The target is an addiction module RelE/StbE family toxin from Roseococcus.

Target sequence: MSGELPVHWSPAALRDLDGVLAYLTAQNPLAAERLVEEILDASDSLATLAHRGKPGRVPGTREMLTDRPYVLVYRVEEGQGVRVLRLWHAAIIR

Starting nanobody, numbered sequentially along the chain: EVQLAESGGGLVEPGGSLRLSCAASGRPFYILLPGWGRQAPGKQRELVATISGDQGTFYVDSVKGRFTISRDNAKNTVYLQMNSLKPEDTAVYYCNAIYVDSGNQFRRSWGQGTQVTVSS

In silico complex, binder last:
């Protein structure tokens, strides 16, 4: 009920995911499929766990590290839910 | 709901060419990991080719250099150009994809399949 937030992906975040998948697909398409599943699971967890992400490097955002070395960058938008803004590789860090 | 529809199959002589198309209907917001599989009689379905982005391509070894996968995001369509066809390529070809629907949910879909027959 009130404990779950809708989770939406921005076009930029989808392009980030597609870029990561393009790299993996060329080497191992099964790894690309597993990555999608893992990232989607992490994204779905934001419906109840968005508060557990760390304050993000970009003001107003939060960050959640996934099982693979990717970081979901998101914002909690009052009355609208969680918006995933970017997907960053943790090794390419700011 | 998004449906995938294949076209372009048919009967062709060895050495010939066919171009398969896979059109997505139902207005997906975004299509991820579109690709092609095939199933020959008495065999299990196998992956043939997958594309992500414009250049993240994979091909099973038996079709490398002969098949080319591409996509047109404006039309939500994925293509498989098949050249130098061999009798071993005879199969039902299926497209598939993970997509994001208008409700921002991820789903997977397979098409109904299109028959490709390569024989003299």

All structures and binding effects described here were computed rather than measured.

## Step 1: Four CDR positions

Mutating the nanobody's Tyr30 to Arg, Gly53 to Ser, Phe106 to Trp and Arg108 to Tyr lowered predicted affinity. Tyr30 and Phe106 had rested against target Leu14, and Arg108 had formed a salt bridge with target Glu33, which tyrosine cannot do. The variant could not be placed reliably, leaving the cause unclear. The starting sequence remained the working design.

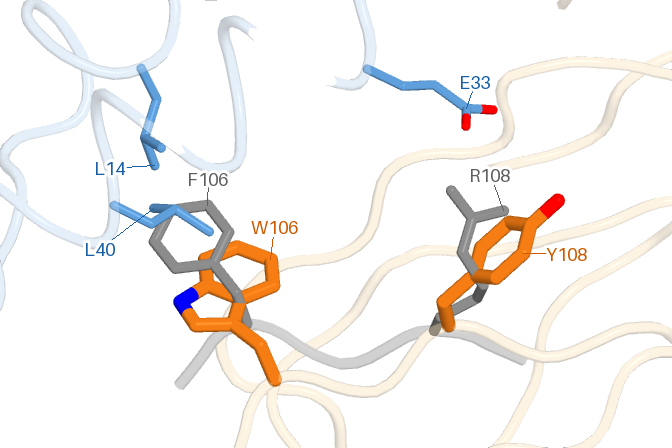
Phe106 to Trp and Arg108 to Tyr, overlaid on the earlier pose, with old side chains gray, new ones orange, and target Leu14, Glu33 and Leu40 blue. The close-ups each come from a single predicted structure, whose polar contacts are dashed; the text follows the consensus of the predictions, so the two can differ.

## Step 2: Another set of four

Tyr30 to Lys, Leu32 to Ser, Ser52 to Gln and Val100 to Ala together underperformed in silico and were dropped. Leu32, in CDR1, had lain against target Leu17 and Asp18. Serine and alanine offer less hydrophobic surface than the residues they replaced, which may have mattered, but no dependable pose emerged.

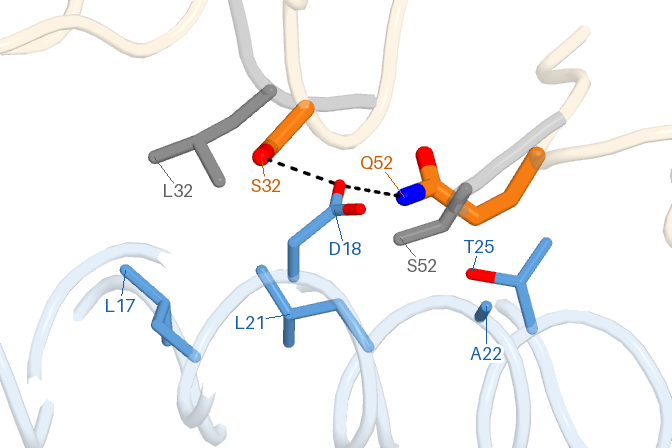
Ser52 to Gln and Leu32 to Ser, with target Leu17, Asp18 and Ala22.

## Step 3: Position 106

Predicted affinity rose with Phe106 to Leu in CDR3, which entered the working design. Phenylalanine had contacted target Leu14 and Leu40, whereas leucine settled against Trp9, Leu17 and Leu40. Nearby, binder Val100 gained contact with target Leu14, and binder Asn104 made a backbone-to-backbone hydrogen bond with target Trp9. The smaller, branched side chain probably fitted this hydrophobic patch better, letting the loop approach the target's strand.

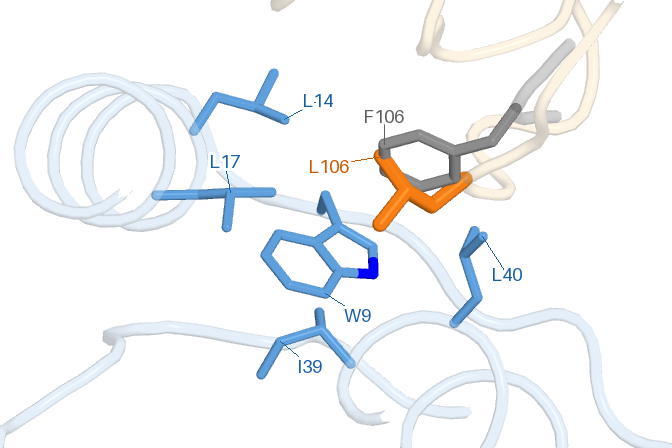
Phe106 to Leu, with target Trp9, Leu14, Leu17 and Leu40.

## Step 4: Position 56

Gly56 to Val in CDR2 was predicted to be beneficial and was kept. Neither residue touched the target consistently. Instead, binder Leu33 gained a backbone hydrogen bond to target Asp18 and replaced Ser52 against target Ala22, while binder Arg108 reached target Val36. Valine restricts the backbone more than glycine, so it may have acted through loop shape.

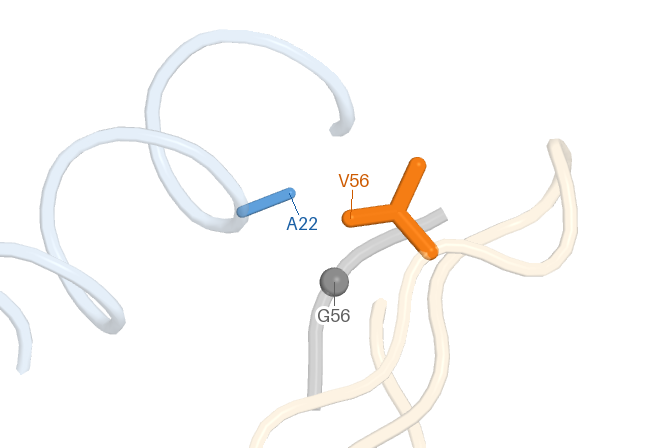
Gly56 to Val, with target Ala22.

## Step 5: Position 98

With Ile98 to Tyr in CDR3, predicted affinity fell, so isoleucine stayed. Tyrosine preserved the contact with target Val36 and added a hydrogen bond to Glu37. However, binder Leu32 lost target Leu17, and Leu33 lost Asp18 and Ala22. The larger ring may have eased CDR1 away from the target, costing more than the new bond supplied.

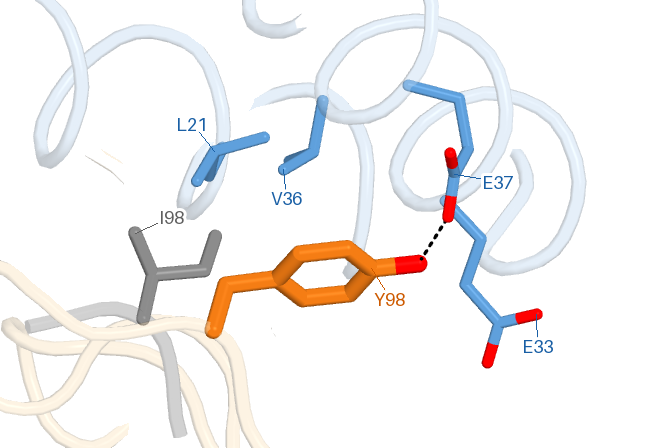
Ile98 to Tyr, with target Val36 and Glu37.

## Step 6: Position 104

Asn104 to Trp in CDR3 was predicted to be neutral and was not adopted. Asparagine had leaned on target His8; tryptophan also covered Pro11 and Leu14, with its backbone bonded to Trp9. Binder Leu33 again lost target Asp18 and Ala22, possibly cancelling any benefit from the extra surface.

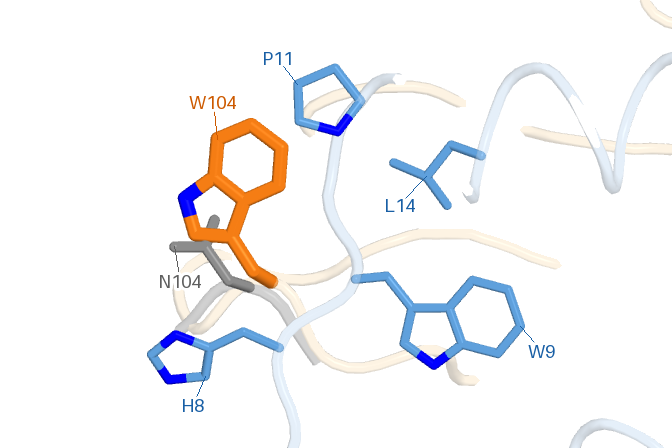
Asn104 to Trp, with target His8, Trp9, Pro11 and Leu14.

## Step 7: Positions 58 and 107

Phe58 to Gly in CDR2, with Arg107 to Lys in CDR3, outperformed the working design in silico, and both were carried forward. Phenylalanine had pressed against target Thr25 and Ala26, while glycine only grazed Thr25 and Pro29. Either residue at 107 merely brushed target Leu40.

Framework Leu47 now contacted target Pro29 and Leu30, and binder Tyr30 traded target Leu14 for a hydrogen bond to Asp18, although Leu33 lost Asp18 and Ala22. Removing the ring may have let the framework approach, but neither mutation was tested alone.

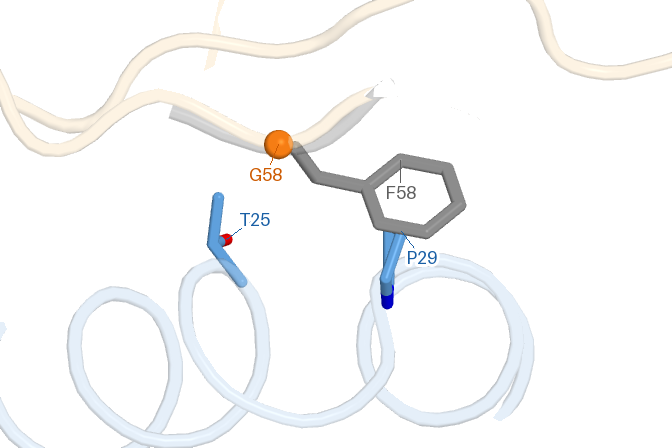
Phe58 to Gly, with the old binder overlaid on the new pose beside target Thr25 and Pro29.

## Step 8: CDR1 and position 103

Predicted affinity increased with Pro28 to Phe, Tyr30 to Arg, Leu33 to Met and Gly103 to Ser, and all four joined the working design. Arg30 turned the hydrogen bond with target Asp18 into a salt bridge. The longer, flexible Met33 kept target Leu21 and also reached Val36. Ser103 made a backbone hydrogen bond to target His8, which glycine had only skimmed, while position 28 still had no steady contact.

In CDR2, Ser52 gained target Thr25 and a hydrogen bond to the Ala22 backbone, and Val56 met Ala22. Binder Asn104 lost His8. The credit cannot be divided among the mutations.

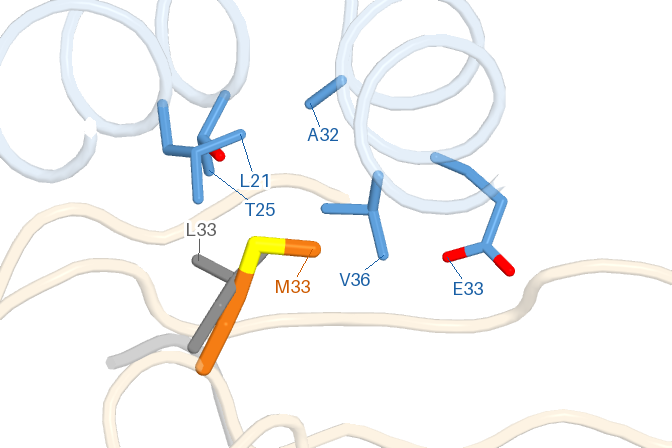
Leu33 to Met, with target Leu21 and Val36.

## Step 9: CDR2 and CDR3

The combination of Thr57 to Lys, Gly58 to Ser, Asn104 to Glu and Leu106 to Tyr was much less likely to bind, by the model, and was discarded. No trustworthy pose was found. Positions 57 and 58 had been peripheral, whereas Leu106 had occupied the target's Trp9, Leu17 and Leu40 patch, making the bulkier, more polar tyrosine a plausible suspect.

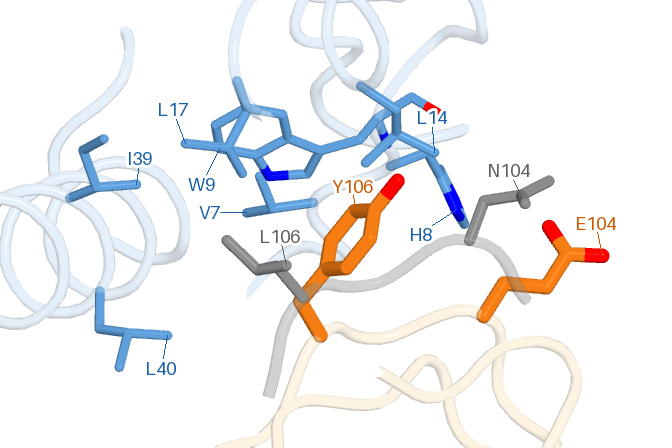
Leu106 to Tyr and Asn104 to Glu, overlaid on the earlier pose near target His8, Trp9, Leu17 and Leu40.

## Step 10: Positions 56 and 106

Val56 to Tyr plus Leu106 to Trp cut predicted affinity sharply, and neither was retained. Val56 had by then spanned target Ala22, Thr25 and Ala26; tyrosine held only Ala22. Trp106 exchanged target Leu17 for Leu14, while binder Gln105 and Arg108 lost target Pro6 and Leu40, respectively. Either ring may have been too large to sit as its predecessor did.

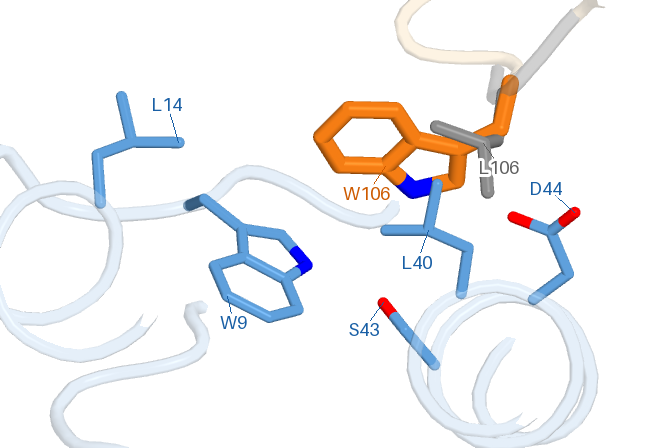
Leu106 to Trp, with the old binder overlaid on the new pose beside target Trp9, Leu14 and Leu40.

## Step 11: Position 105

Gln105 to Ile in CDR3 left predicted affinity about level, and glutamine stayed. It had rested on target Pro6, whereas isoleucine only skimmed Pro6, Val7 and His8. That contact apparently contributed little.

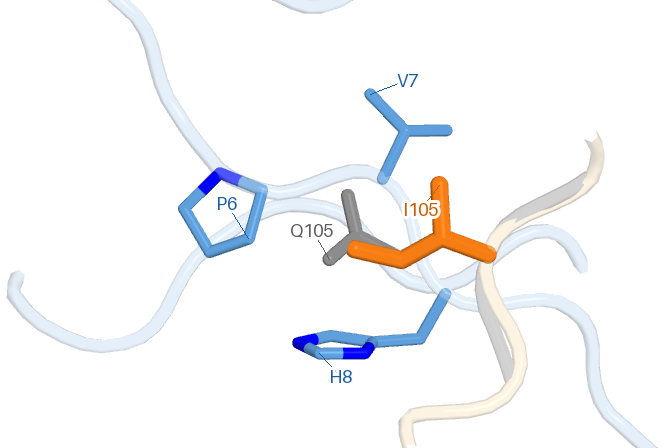
Gln105 to Ile, with target Pro6, Val7 and His8.

## Step 12: Positions 59 and 103

Tyr59 to Trp and Ser103 to Glu were jointly predicted to be neutral and were set aside. Both aromatics at 59 hardly reached target Pro29. Glu103 retained the hydrogen bond to target His8, as one might expect for a bond made through the backbone.

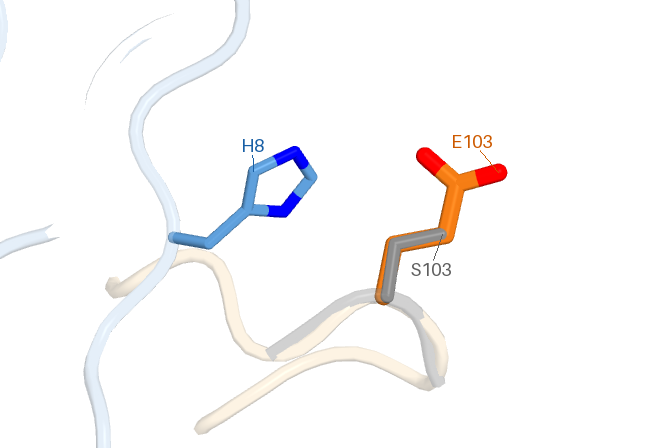
Ser103 to Glu, with target His8.

## Step 13: Positions 57 and 106

Thr57 to Pro with Leu106 to Phe was predicted to be strongly deleterious, so the working design stood. Phenylalanine retained leucine's target partners and added Leu14. Proline remained peripheral, but binder Ser52 lost its bond to target Ala22, and both Ser52 and Val56 lost Thr25. Proline may have distorted CDR2, although step 3 had already favored leucine over phenylalanine at 106.

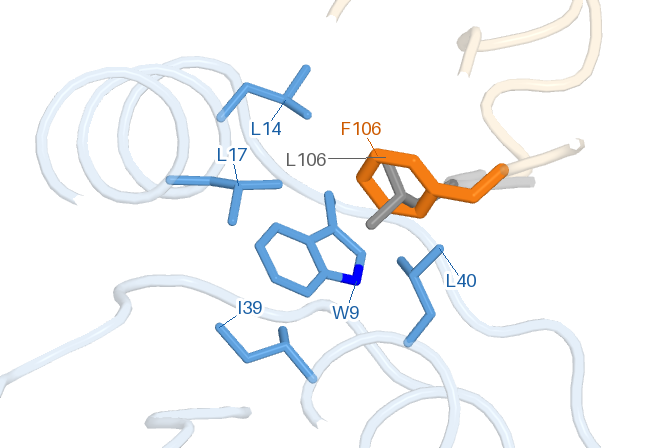
Leu106 to Phe, with target Trp9, Leu14, Leu17 and Leu40.

## Step 14: Position 104

Predicted affinity hardly moved with Asn104 to Leu, which was not kept. The backbone hydrogen bond with target Trp9 persisted. Together with step 6, this suggested that the main chain mattered more here than the side chain.

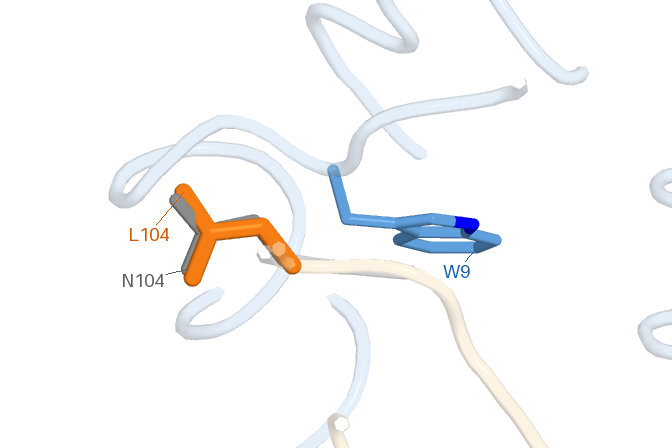
Asn104 to Leu, with target Trp9.

## Step 15: Both CDR2 and CDR3

Thr50 to Gln, Gly58 to Ser, Leu106 to Phe and Arg108 to Lys underperformed badly in silico and were dropped. Arg108 had bridged target Glu33 and Glu37 while lying against Leu40. Lysine keeps the charge but lacks the broad guanidinium group suited to engaging both acids. With the pose uncertain and Leu106 also replaced, that explanation remained tentative.

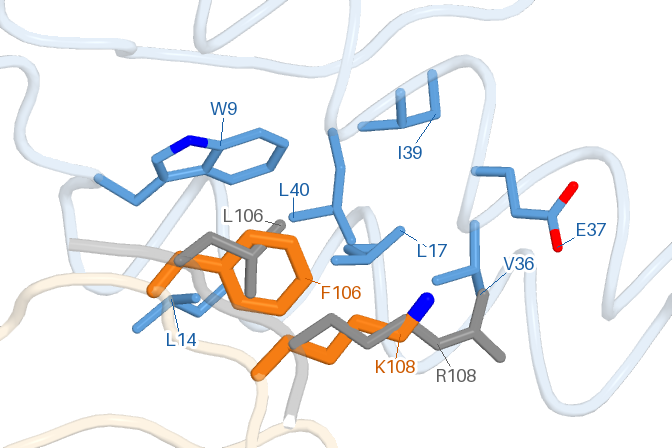
Leu106 to Phe and Arg108 to Lys, with target Trp9, Leu17, Glu37 and Leu40.

## Step 16: Position 30

Arg30 to Pro in CDR1 decreased predicted affinity, and arginine was retained. Proline made no steady contact, removing the salt bridge with target Asp18. Binder Gly53 gained a backbone hydrogen bond to that aspartate, but binder Asp54 also drew near it, bringing like charges together. Ser52 and Val56 lost target Thr25, and Ser52 lost its Ala22 bond. Both the missing charge and proline's rigidity could have contributed.

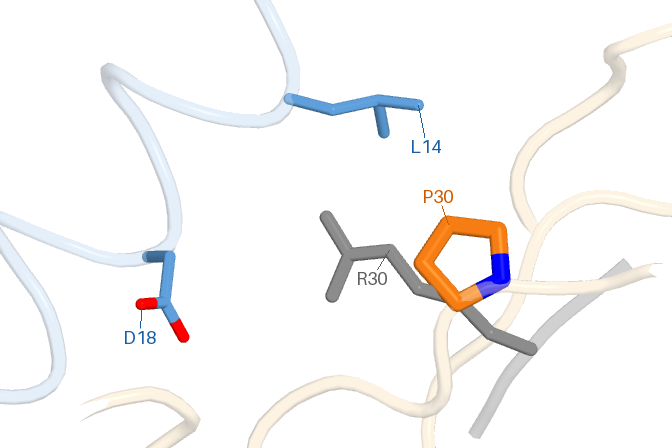
Arg30 to Pro, with target Leu14 and Asp18.

## Step 17: All three CDRs

Predicted affinity fell steeply with Leu32 to Tyr, Val56 to Ala, Thr57 to Lys and Ser103 to Glu, so none was kept. Tyr32 contacted target Asp18 instead of Leu17, and the shorter Ala56 held only Thr25, giving up Ala22 and Ala26. Lys57 stayed peripheral, and Glu103 kept its backbone bond. Binder Met33 also lost target Val36. Thinner hydrophobic packing was a likely cause.

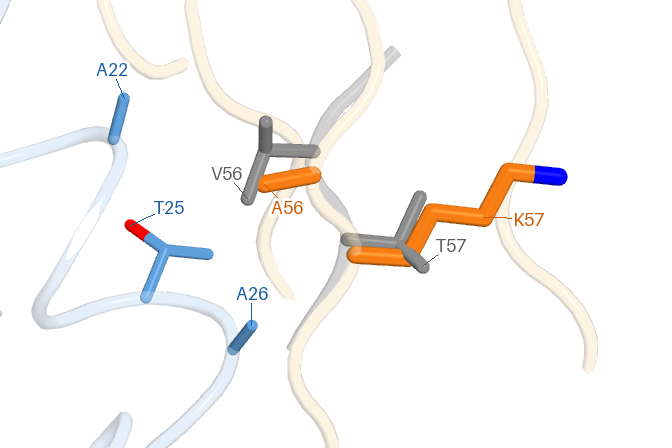
Val56 to Ala and Thr57 to Lys, with target Ala22, Thr25 and Ala26.

## Step 18: Positions 58 and 108

Gly58 to Arg and Arg108 to Tyr made the nanobody far less likely to bind, by the model, and were rejected. The pose shifted, with Arg58 against target Ala22 and Thr25. Tyr108 lay along target Glu33, Val36, Glu37 and Leu40 but could form no salt bridges. Framework Arg45 paired with Glu33 instead, while binder Arg30 lost target Asp18. Added bulk at 58, lost charge at 108, or both may have driven the shift.

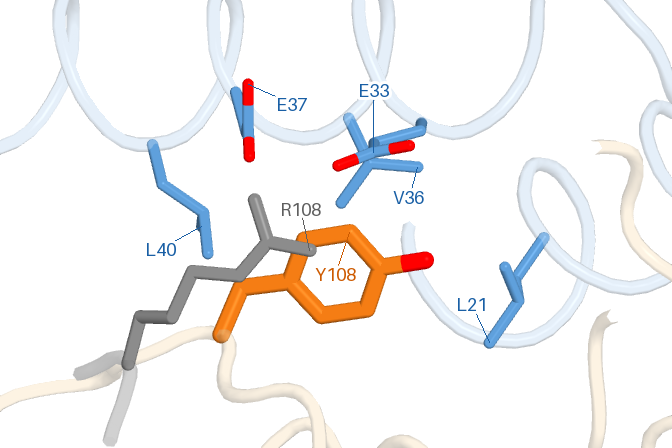
Arg108 to Tyr, with target Glu33, Val36, Glu37 and Leu40.

## What the predictions favored

The best design was the one reached in step 8, which far outperformed the start in silico and had a confidently modelled interface.

Final sequence: EVQLAESGGGLVEPGGSLRLSCAASGRFFRILMPGWGRQAPGKQRELVATISGDQVTGYVDSVKGRFTISRDNAKNTVYLQMNSLKPEDTAVYYCNAIYVDSSNQLKRSWGQGTQVTVSS

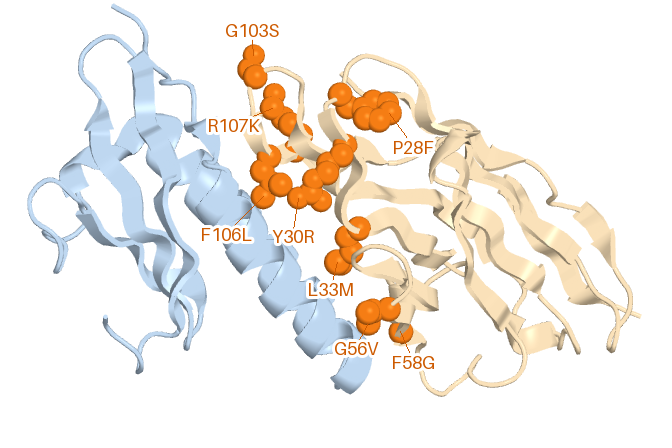
The final complex, with the target pale blue, the binder pale orange and side chains that differ from the start as orange spheres.

The predictions favored medium-sized, nonaromatic hydrophobic side chains across the target's helical face. The clearest case was binder Leu106 against target Trp9, Leu17 and Leu40. Binder Leu32 covered target Leu17, Met33 covered Leu21 and Val36, Ile98 covered Val36, and Val100 covered Leu14. Further along, binder Val56 sat over target Ala22, Thr25 and Ala26, and framework Leu47 over Pro29 and Leu30.

Among polar contacts, the models favored arginine at binder position 30 for target Asp18 and at 108 for Glu33 and Glu37, with Ser52 bonded to the target's Ala22 backbone. Positions 103 and 104 held target His8 and Trp9 through backbone bonds and tolerated different side chains.

The predictions argued against aromatics at 106, tyrosine at 98 and proline at 30. On weaker evidence from combined mutations, they also discouraged replacing Val56, Gly58 or Arg108. Extra contacts at one position tended not to help when they came at the expense of contacts elsewhere.